# Fitting a Small Binder to an SsgA Family Regulator: A Worked Example

The target is an SsgA family sporulation and cell division regulator from Streptomyces olivoreticuli; the sequence shown may be one domain of it.

Target sequence: MTDAAVEMGLRARLVTDTGHGFPVDLRLQYRRIAPYEVGVEVLRSGETYCRAFFARELLTYGISQDVGKSIVRVRPGTGANETRLRMAGGFAREGDTPLAPVVETHSLIRFLGHTYRLVPPGTEGMNFDEELADLLTSR

Starting binder, 74 residues: HFPYLDYFLRTAERLKRRLRREGIHIRYEADAFYDEDGNEIVEATFYVRDADGETYTVWLYMENGRMVSALILR

Here is the predicted structure of the unmutated complex.
Amino acid sequence: MTDAAVEMGLRARLVTDTGHGFPVDLRLQYRRIAPYEVGVEVLRSGETYCRAFFARELLTYGISQDVGKSIVRVRPGTGANETRLRMAGGFAREGDTPLAPVVETHSLIRFLGHTYRLVPPGTEGMNFDEELADLLTSR
Amino acid sequence: HFPYLDYFLRTAERLKRRLRREGIHIRYEADAFYDEDGNEIVEATFYVRDADGETYTVWLYMENGRMVSALILR
């Protein structure tokens, strides 16, 4: 953890529409410069497969209830220490195959704790122009 | 009657022109509607070609002018 960001790598199980799961690595990121959002990278063999960014509060509430709309949703998994992220392009209008990593809830709680120490709720101060520019020029 | 869509379109067009000067080319589509709670939802898709010639798609979901989530797929 640094003064500018929180990063955490963890293992996850990627669940497909067929019900099969396989291990993947996730990298969670939170940056002071983008304080409303968390980032999730899904990595396969060390390469980024996809990236999602979403409101930190979706992750916080998604540990205990099904929250989110359209392209990113967060909910408790089937196990007691599981949280499910669902990412689907196309705003669920097309037959895009969603990605649904399942991660340990305790790891998410640890990550969120670090982010709230870095930027407490109510101290965020970023505008849409900067957020959009950062998103469109990322990486 | 979608004031947050209007704001989005002005911002996106401004950024498109700015980023073009940096060699980044953007095409976008957007749509807006009100959800069950009365929030103005804007759904946008950006098709980006960066300065290195690589392409990617960005989906953006906004609620009342605030980004709620985004997904980048390469």
């Amino acid at each position: 953890m640094t003064d500018a960001a929180v990063e955490m790598g963890l293992r996850a199980r990627l669940v497909t529409d067929t019900g099969h799961g396989f291990p993947v690595d996730l990298r969670l990121q939170y940056r002071r410069i983008a304080p409303y959002e968390v980032g999730v990278e899904v990595l396969r063999s060390g390469e980024t497969y996809c990236r999602a960014f979403f409101a930190r509060e979706l992750l916080t509430y998604g540990i205990s209830q099904d929250v989110g709309k359209s392209i990113v949703r967060v909910r408790p998994g089937t196990g007691a220490n599981e949280t499910r992220l669902r990412m689907a392009g196309g705003f669920a209008r097309e037959g895009d195959t969603p990605l649904a990593p399942v991660v340990e809830t305790h790891s998410l709680i640890r990550f969120l704790g670090h982010t709230y120490r870095l930027v407490p709720p109510g101290t965020e101060g970023m505008n849409f122009d900067e957020e959009l520019a950062d998103l469109l020029t990322s990486r | 009657h979608f004031p947050y869509l209007d704001y989005f379109l002005r911002t996106a067009e401004r950024l498109k022109r700015r980023l073009r000067r940096e060699g980044i080319h953007i095409r976008y589509e957007a749509d807006a509607f009100y959800d069950e709670d009365g929030n103005e939802i804007v759904e946008a898709t950006f098709y980006v070609r960066d300065a290195d010639g690589e392409t990617y798609t960005v989906w953006l979901y906004m609620e009342n002018g605030r980004m709620v989530s985004a997904l980048i797929l390469r």

No binding was measured here: the structures, contacts and outcomes below all come from a model's predictions.

## The site

The binder has one helix followed by four strands. Its helix and several strand residues face a target helix rich in hydrophobic side chains: Phe128, Leu132, Ala133, Leu135 and Leu136, with acidic Asp129 and Glu130 among them. The binder's last strand lies beside a target strand running from Arg51 to Ala55, and backbone hydrogen bonds join the two. Around this core, the target offers Phe91, the small residues Gly89 and Gly90, and the basic side chains Lys69, Arg93 and Arg139.

Each step below introduces two mutations together and compares the result with the working design, the best version so far.

## Step 1: alanine 44 to leucine and methionine 62 to tryptophan

In the starting binder, Ala44 on strand 2 makes only slight contact with the target's Phe91. Met62 on strand 3 packs against Phe128. Both mutations add bulk.

With the pair in place, the binder is predicted to bind the target worse, and the working design stays as it was. The model settles on no reliable placement for either new side chain. A likely reason is size, since both replacements are larger, but the pair does not show which one matters.

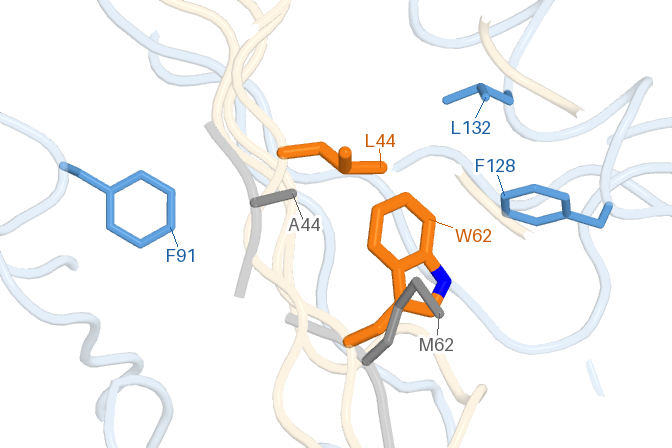
Methionine 62 to tryptophan and alanine 44 to leucine, near the target's Phe91, Phe128 and Leu132 (old side chains gray, new ones orange, target residues blue). Only one of the repeated predictions is pictured each time, with dashes for its possible hydrogen bonds; the text goes by what most predictions agree on, which may be fewer bonds.

## Step 2: glutamate 63 to lysine and arginine 74 to lysine

Glu63 on strand 3 forms a salt bridge with the target's Lys69. Arg74, at the end of the chain, packs against Arg139, and its side chain hydrogen-bonds to the backbone of Ser138 and Arg139.

Checked in silico, this pair looks like a wash, and it is not carried forward. Lys63 has no lasting contact, as expected when a positive charge faces Lys69, and Lys74 only grazes Arg139. The contacts suggest a loss that the predicted outcome does not show.

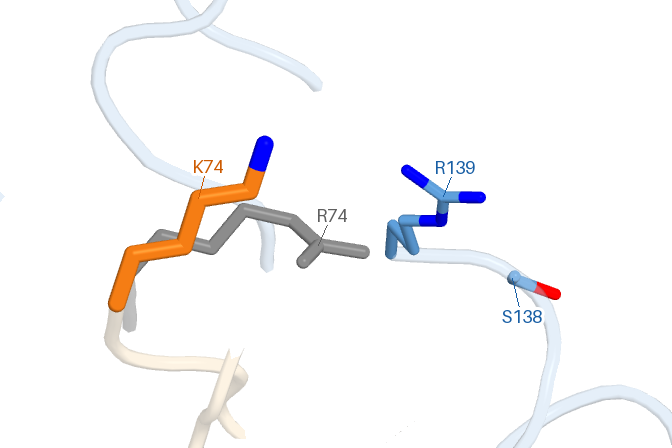
Arginine 74 to lysine, beside the target's Ser138 and Arg139.

## Step 3: phenylalanine 8 to leucine and methionine 67 to leucine

Phe8 on the helix packs against the target's Phe128. Met67, at the start of strand 4, lightly touches Glu37, Glu131 and Leu135.

The double mutation yields a binder predicted to grip the target just as firmly as the working design, which is kept. Leu8 still packs against Phe128, and Leu67 packs against Glu131. Each replacement is itself hydrophobic, which probably explains why so little changes.

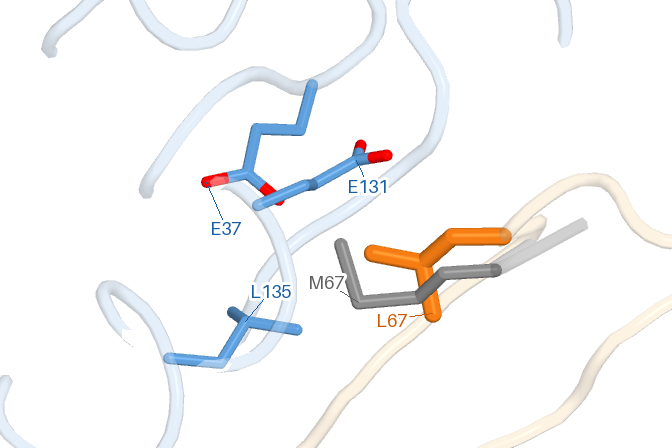
Methionine 67 to leucine, near the target's Glu37, Glu131 and Leu135.

## Step 4: glutamate 43 to histidine and isoleucine 72 to valine

Glu43 on strand 2 packs against Phe91 and forms a salt bridge with Arg93. Ile72 on strand 4 packs against Phe53 and Leu135, while its backbone hydrogen-bonds with that of Arg51.

With both mutations in place, the binder is predicted to bind about the same, and the working design is unchanged. His43 loses the salt bridge and makes only slight contact with Ile71 and Phe91. Val72 keeps the backbone bond and Phe53 but loses Leu135, plausibly because it is the shorter side chain.

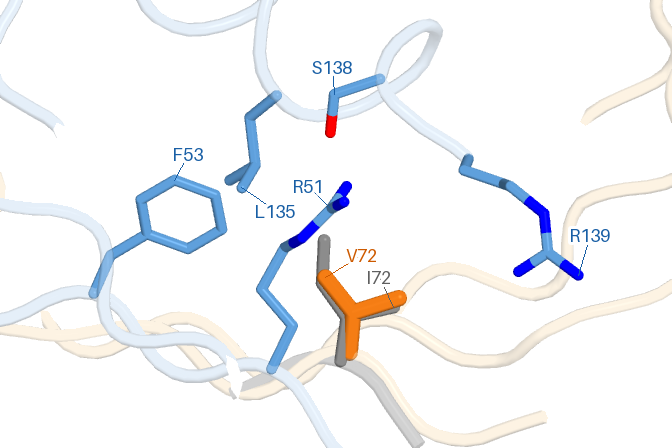
Isoleucine 72 to valine, among the target's Arg51, Phe53, Leu135, Ser138 and Arg139.

## Step 5: glutamate 43 to asparagine and leucine 60 to methionine

Glu43 is again the residue that packs on Phe91 and pairs with Arg93. Leu60 on strand 3 packs against Phe128.

Checked in silico, the pair looks like neither an upgrade nor a downgrade, and it is set aside. Asn43 has no charge to offer Arg93 and only brushes Ser70. Met60 still packs against Phe128, as one might expect when one flexible hydrophobic side chain replaces another.

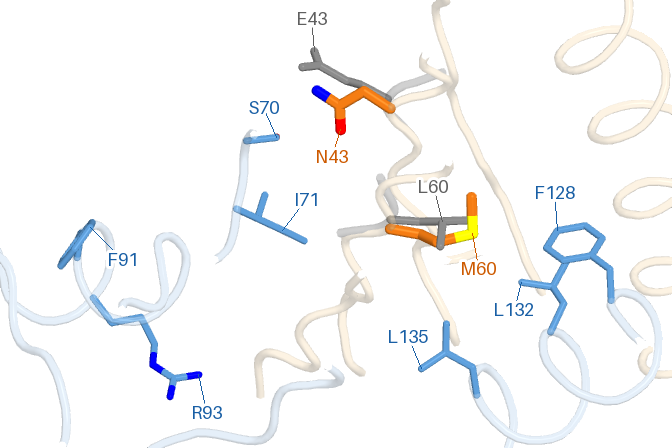
Leucine 60 to methionine and glutamate 43 to asparagine, with the target's Phe91, Arg93, Phe128 and Leu132 among the residues drawn.

## Step 6: glutamate 43 to glycine and phenylalanine 46 to arginine

Glu43 has the same contacts as before. Phe46, also on strand 2, packs against Leu132 and Leu136 on the target helix.

This pair yields a binder predicted to grip the target far less firmly, so the working design stands. Neither new residue has a dependable modelled position. The likeliest strain is a charged arginine where a hydrophobic ring had met two leucines, though the glycine came with it and may contribute.

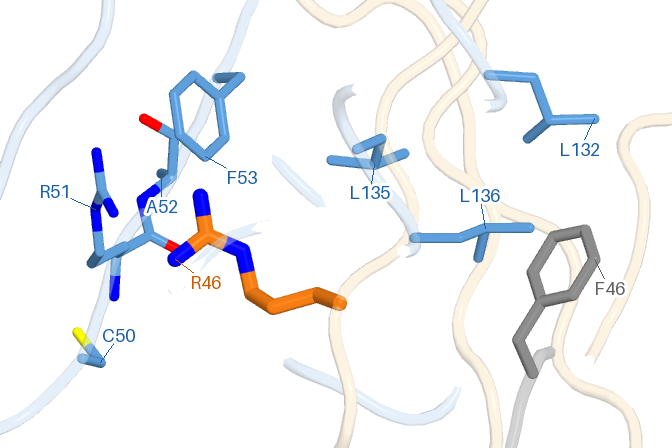
Phenylalanine 46 to arginine, laid onto the earlier design's pose near the target's Leu132, Leu135 and Leu136.

## Step 7: tryptophan 59 to tyrosine and glutamate 63 to lysine

Trp59 on strand 3 packs against Ile71, Gly89, Gly90 and Phe91. Glu63 holds its salt bridge with Lys69, and the lysine from Step 2 is tried there again.

With these mutations in place, the binder is predicted to bind the target better, and both are carried forward. Tyr59 keeps Ile71, Gly90 and Phe91 but gives up Gly89, while Lys63 again finds no lasting partner. Tyrosine may suit this spot because it stays aromatic while being smaller, but the pair does not isolate its effect.

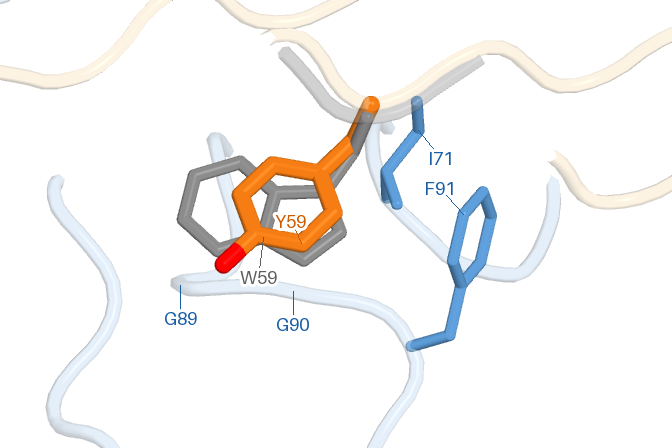
Tryptophan 59 to tyrosine, beside the target's Ile71, Gly89, Gly90 and Phe91.

## Step 8: phenylalanine 8 to leucine and methionine 67 to phenylalanine

Phe8 packs against Phe128. In the new working design, Met67 packs against Glu131 and Leu135.

Checked in silico, the pair looks like an upgrade, and it becomes part of the working design. Leu8 keeps Phe128. Phe67 now packs against Glu37, Phe53, Phe54 and Ala55, where a large aromatic side chain plausibly suits the target's own phenylalanines. Leucine 8 also appeared in Step 3 without a predicted gain, which points towards position 67 but does not prove it, since the background differed.

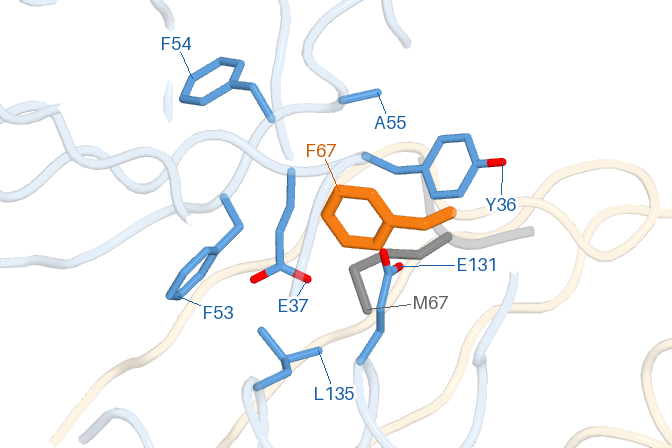
Methionine 67 to phenylalanine, near the target's Glu37, Phe53, Phe54 and Ala55.

## Step 9: tyrosine 7 to phenylalanine and phenylalanine 67 to asparagine

Tyr7 on the helix packs against Phe128. Phe67 covers Glu37, Phe53, Phe54 and Ala55.

The double mutation yields a binder predicted to grip the target far less firmly than the working design, which is retained. Phe7 still packs against Phe128, whereas Asn67 keeps no lasting contact. A small polar side chain is a poor replacement for a ring on a hydrophobic patch, which probably accounts for at least part of the drop.

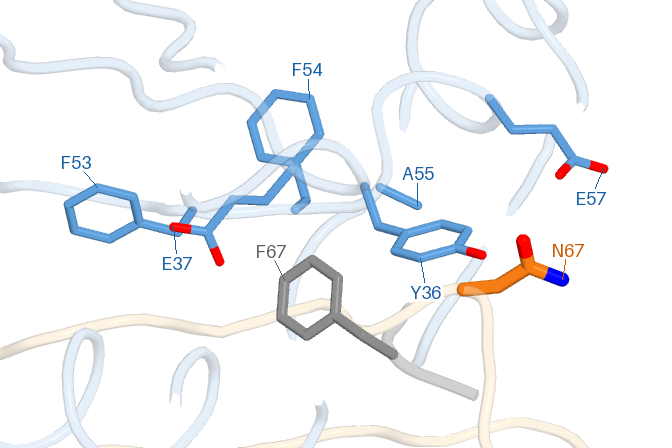
Phenylalanine 67 to asparagine, near the target's Glu37, Phe53, Phe54 and Ala55.

## Step 10: lysine 63 to glutamate and leucine 73 to glutamate

Lys63 has no lasting contact, and this mutation restores the starting residue. Leu73, near the end of strand 4, barely reaches Asp96.

With both glutamates in place, the binder is predicted to bind the target better, and they are carried forward. Glu63 regains its salt bridge with Lys69, to which the binder's Asp35 now also pairs. Opposite charges offer a plausible reason. Glu73 makes no lasting contact, so its share, if any, is unexplained.

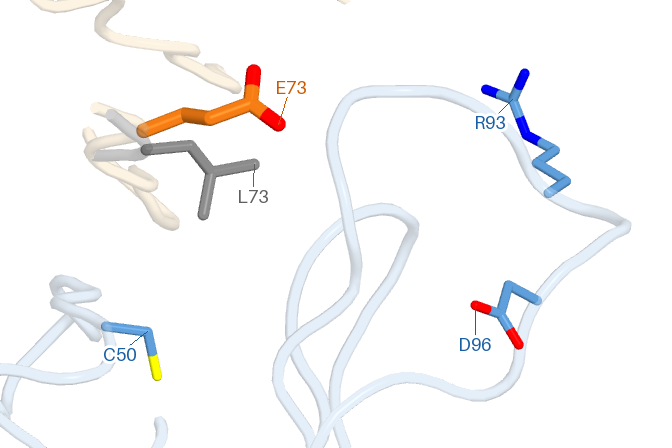
Leucine 73 to glutamate, near the target's Cys50, Arg93 and Asp96.

## Step 11: alanine 51 to proline and asparagine 64 to aspartate

Ala51 and Asn64 both sit in loops, and neither has a lasting contact with the target.

Checked in silico, this pair looks like a wash, and the working design does not change. Pro51 and Asp64 remain without lasting contacts, which fits the lack of a predicted effect.

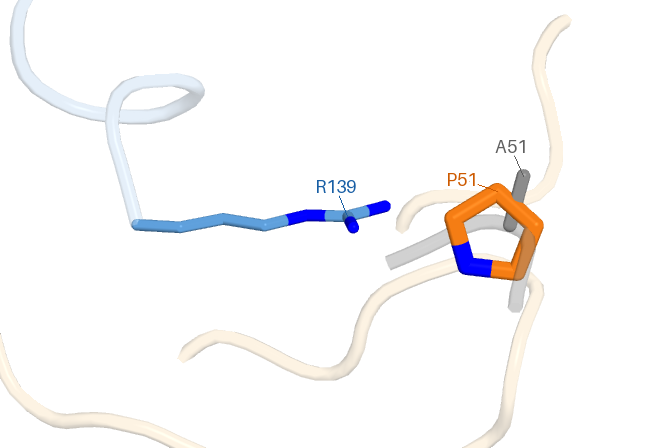
Alanine 51 to proline, with the target's Arg139 drawn.

## Step 12: leucine 15 to phenylalanine and glutamate 54 to isoleucine

Leu15 on the helix packs against Leu132 and Ala133. Glu54, at the start of strand 3, lightly touches Arg139.

The pair yields a binder predicted to grip the target far less firmly, and it is dropped. Yet Phe15 touches more of the target, adding Asp129 and Leu136, and Ile54 still grazes Arg139. The contacts at these two positions do not explain the size of the fall.

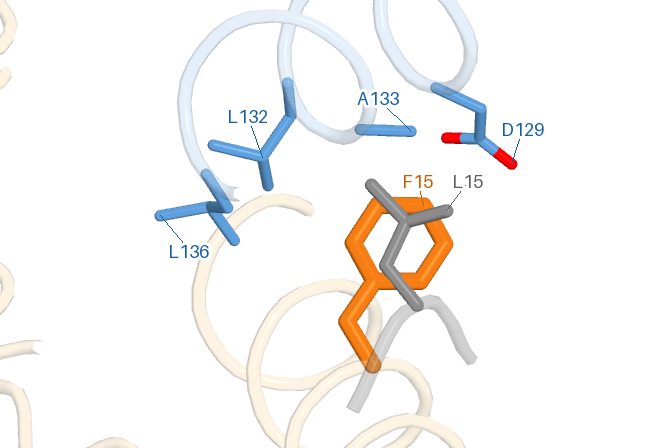
Leucine 15 to phenylalanine, against the target's Asp129, Leu132, Ala133 and Leu136.

## Step 13: arginine 14 to lysine and glutamate 43 to alanine

Arg14 on the helix forms a salt bridge with Asp129. Glu43 packs against Phe91 and pairs with Arg93.

With these mutations in place, the binder is predicted to bind worse, and the working design stays. Lys14 keeps the salt bridge, as its positive charge allows. Ala43 has no lasting contact, so the lost pairing with Arg93 is a reasonable suspect. Histidine and asparagine also lost that pairing, however, without a predicted penalty in their own pairs.

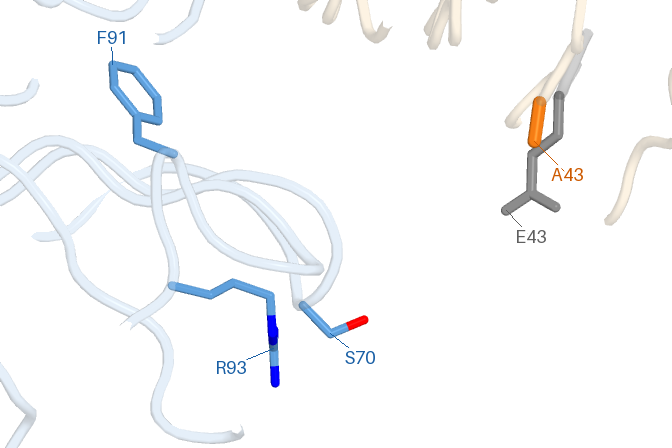
Glutamate 43 to alanine, near the target's Ser70, Phe91 and Arg93.

## Step 14: leucine 8 to histidine and tyrosine 59 to leucine

Leu8 packs against Phe128. Tyr59 packs against Gly90 and Phe91.

Checked in silico, this looks like a large downgrade, and neither mutation is kept. His8 still packs against Phe128, but Leu59 has no lasting contact, and the binder's Glu43 and Tyr61 also lose their packing on Phe91. Losing the aromatic ring at 59 is a likely contributor, though histidine 8 cannot be cleared.

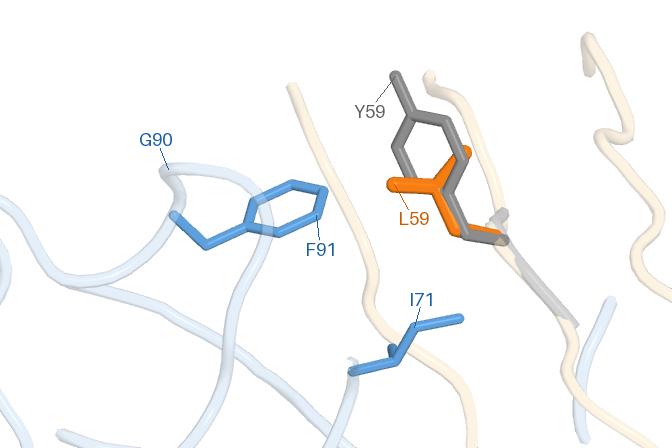
Tyrosine 59 to leucine, beside the target's Ile71, Gly90 and Phe91.

## Step 15: glutamate 54 to lysine and leucine 71 to isoleucine

Glu54 lightly touches Arg139. Leu71 on strand 4 packs against Ala52 and Gly89.

The pair yields a binder predicted to grip the target just as firmly, and the working design is left alone. Lys54 still only grazes Arg139. Ile71 shifts its packing to Ile71, Met87 and Ala88 of the target, a modest change that fits two hydrophobic side chains of equal size.

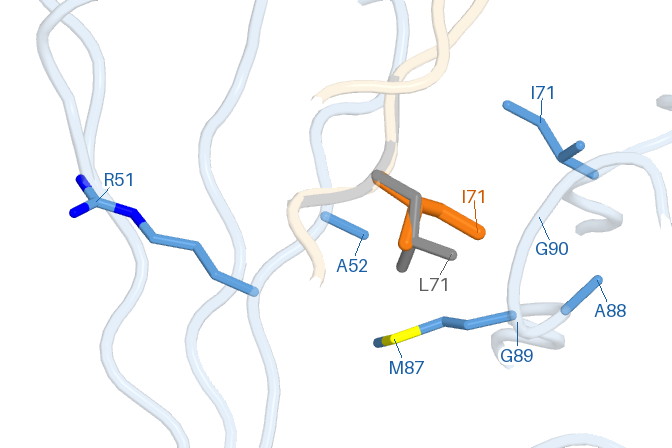
Leucine 71 to isoleucine, with the target's Ala52, Ile71, Met87, Ala88 and Gly89 among the residues drawn.

## Step 16: phenylalanine 67 to methionine and alanine 70 to valine

Phe67 packs against Glu37, Phe53, Phe54 and Ala55. Ala70 on strand 4 packs against Phe53 and Leu135, and its backbone hydrogen-bonds with that of Phe53.

With both mutations in place, the binder is predicted to bind far worse, and the working design stands. The model places neither new side chain reliably. Valine's extra bulk beside Phe53 may be a problem. Methionine 67 had a settled place in earlier designs, so it seems unlikely to explain everything alone.

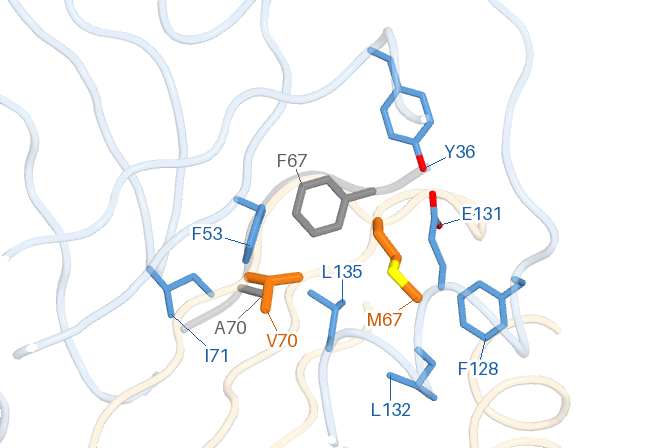
Phenylalanine 67 to methionine and alanine 70 to valine, with the target's Phe53, Glu131 and Leu135 among the residues drawn.

## The final design

The best design is the one reached at Step 10. It differs from the start by leucine 8, tyrosine 59, phenylalanine 67 and glutamate 73, and it is predicted to bind far better than the starting binder.

Final sequence: HFPYLDYLLRTAERLKRRLRREGIHIRYEADAFYDEDGNEIVEATFYVRDADGETYTVYLYMENGRFVSALIER

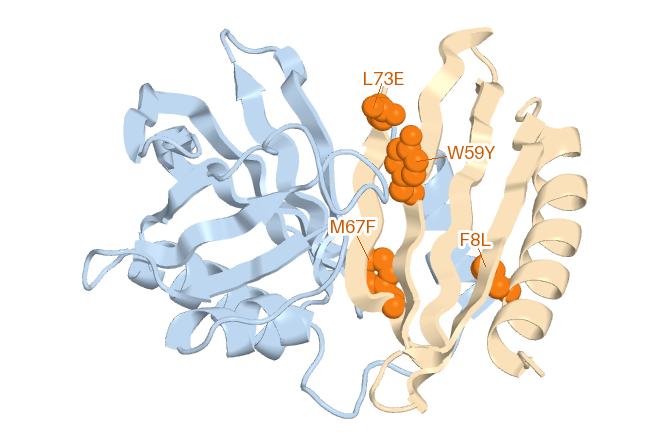
The whole final complex, with the target pale blue, the binder pale orange, and the side chains that differ from the start shown as orange spheres.

## What this target wants from a binder

The predictions favor a hydrophobic face against the target helix. Position 8 can be phenylalanine or leucine against Phe128, and leucine 15 and phenylalanine 46 cover Leu132 and its neighbors. Arginine at 46 and phenylalanine at 15 both sat in pairs with large predicted losses.

Position 67 favors a large aromatic side chain beside Phe53 and Phe54; asparagine loses that contact. Position 59 also favors an aromatic, with tyrosine in the best design and leucine in a much weaker pair. Alanine 70 is best left small, and bulk at 44 or 62 is a risk, though none of these was tested alone.

Charge matters at the rim. A positive residue at 14 meets Asp129, and glutamate 63 meets Lys69, although lysine 63 also appeared in a pair predicted to improve binding. Glutamate 43 pairs with Arg93 and is a sensible default, but the evidence is mixed: histidine and asparagine appeared in neutral pairs, alanine and glycine in worse ones.

Positions 71 and 72 tolerate close hydrophobic relatives, and loop positions 51 and 64 appear free to vary. The benefit of glutamate 73, if it has one, remains unexplained.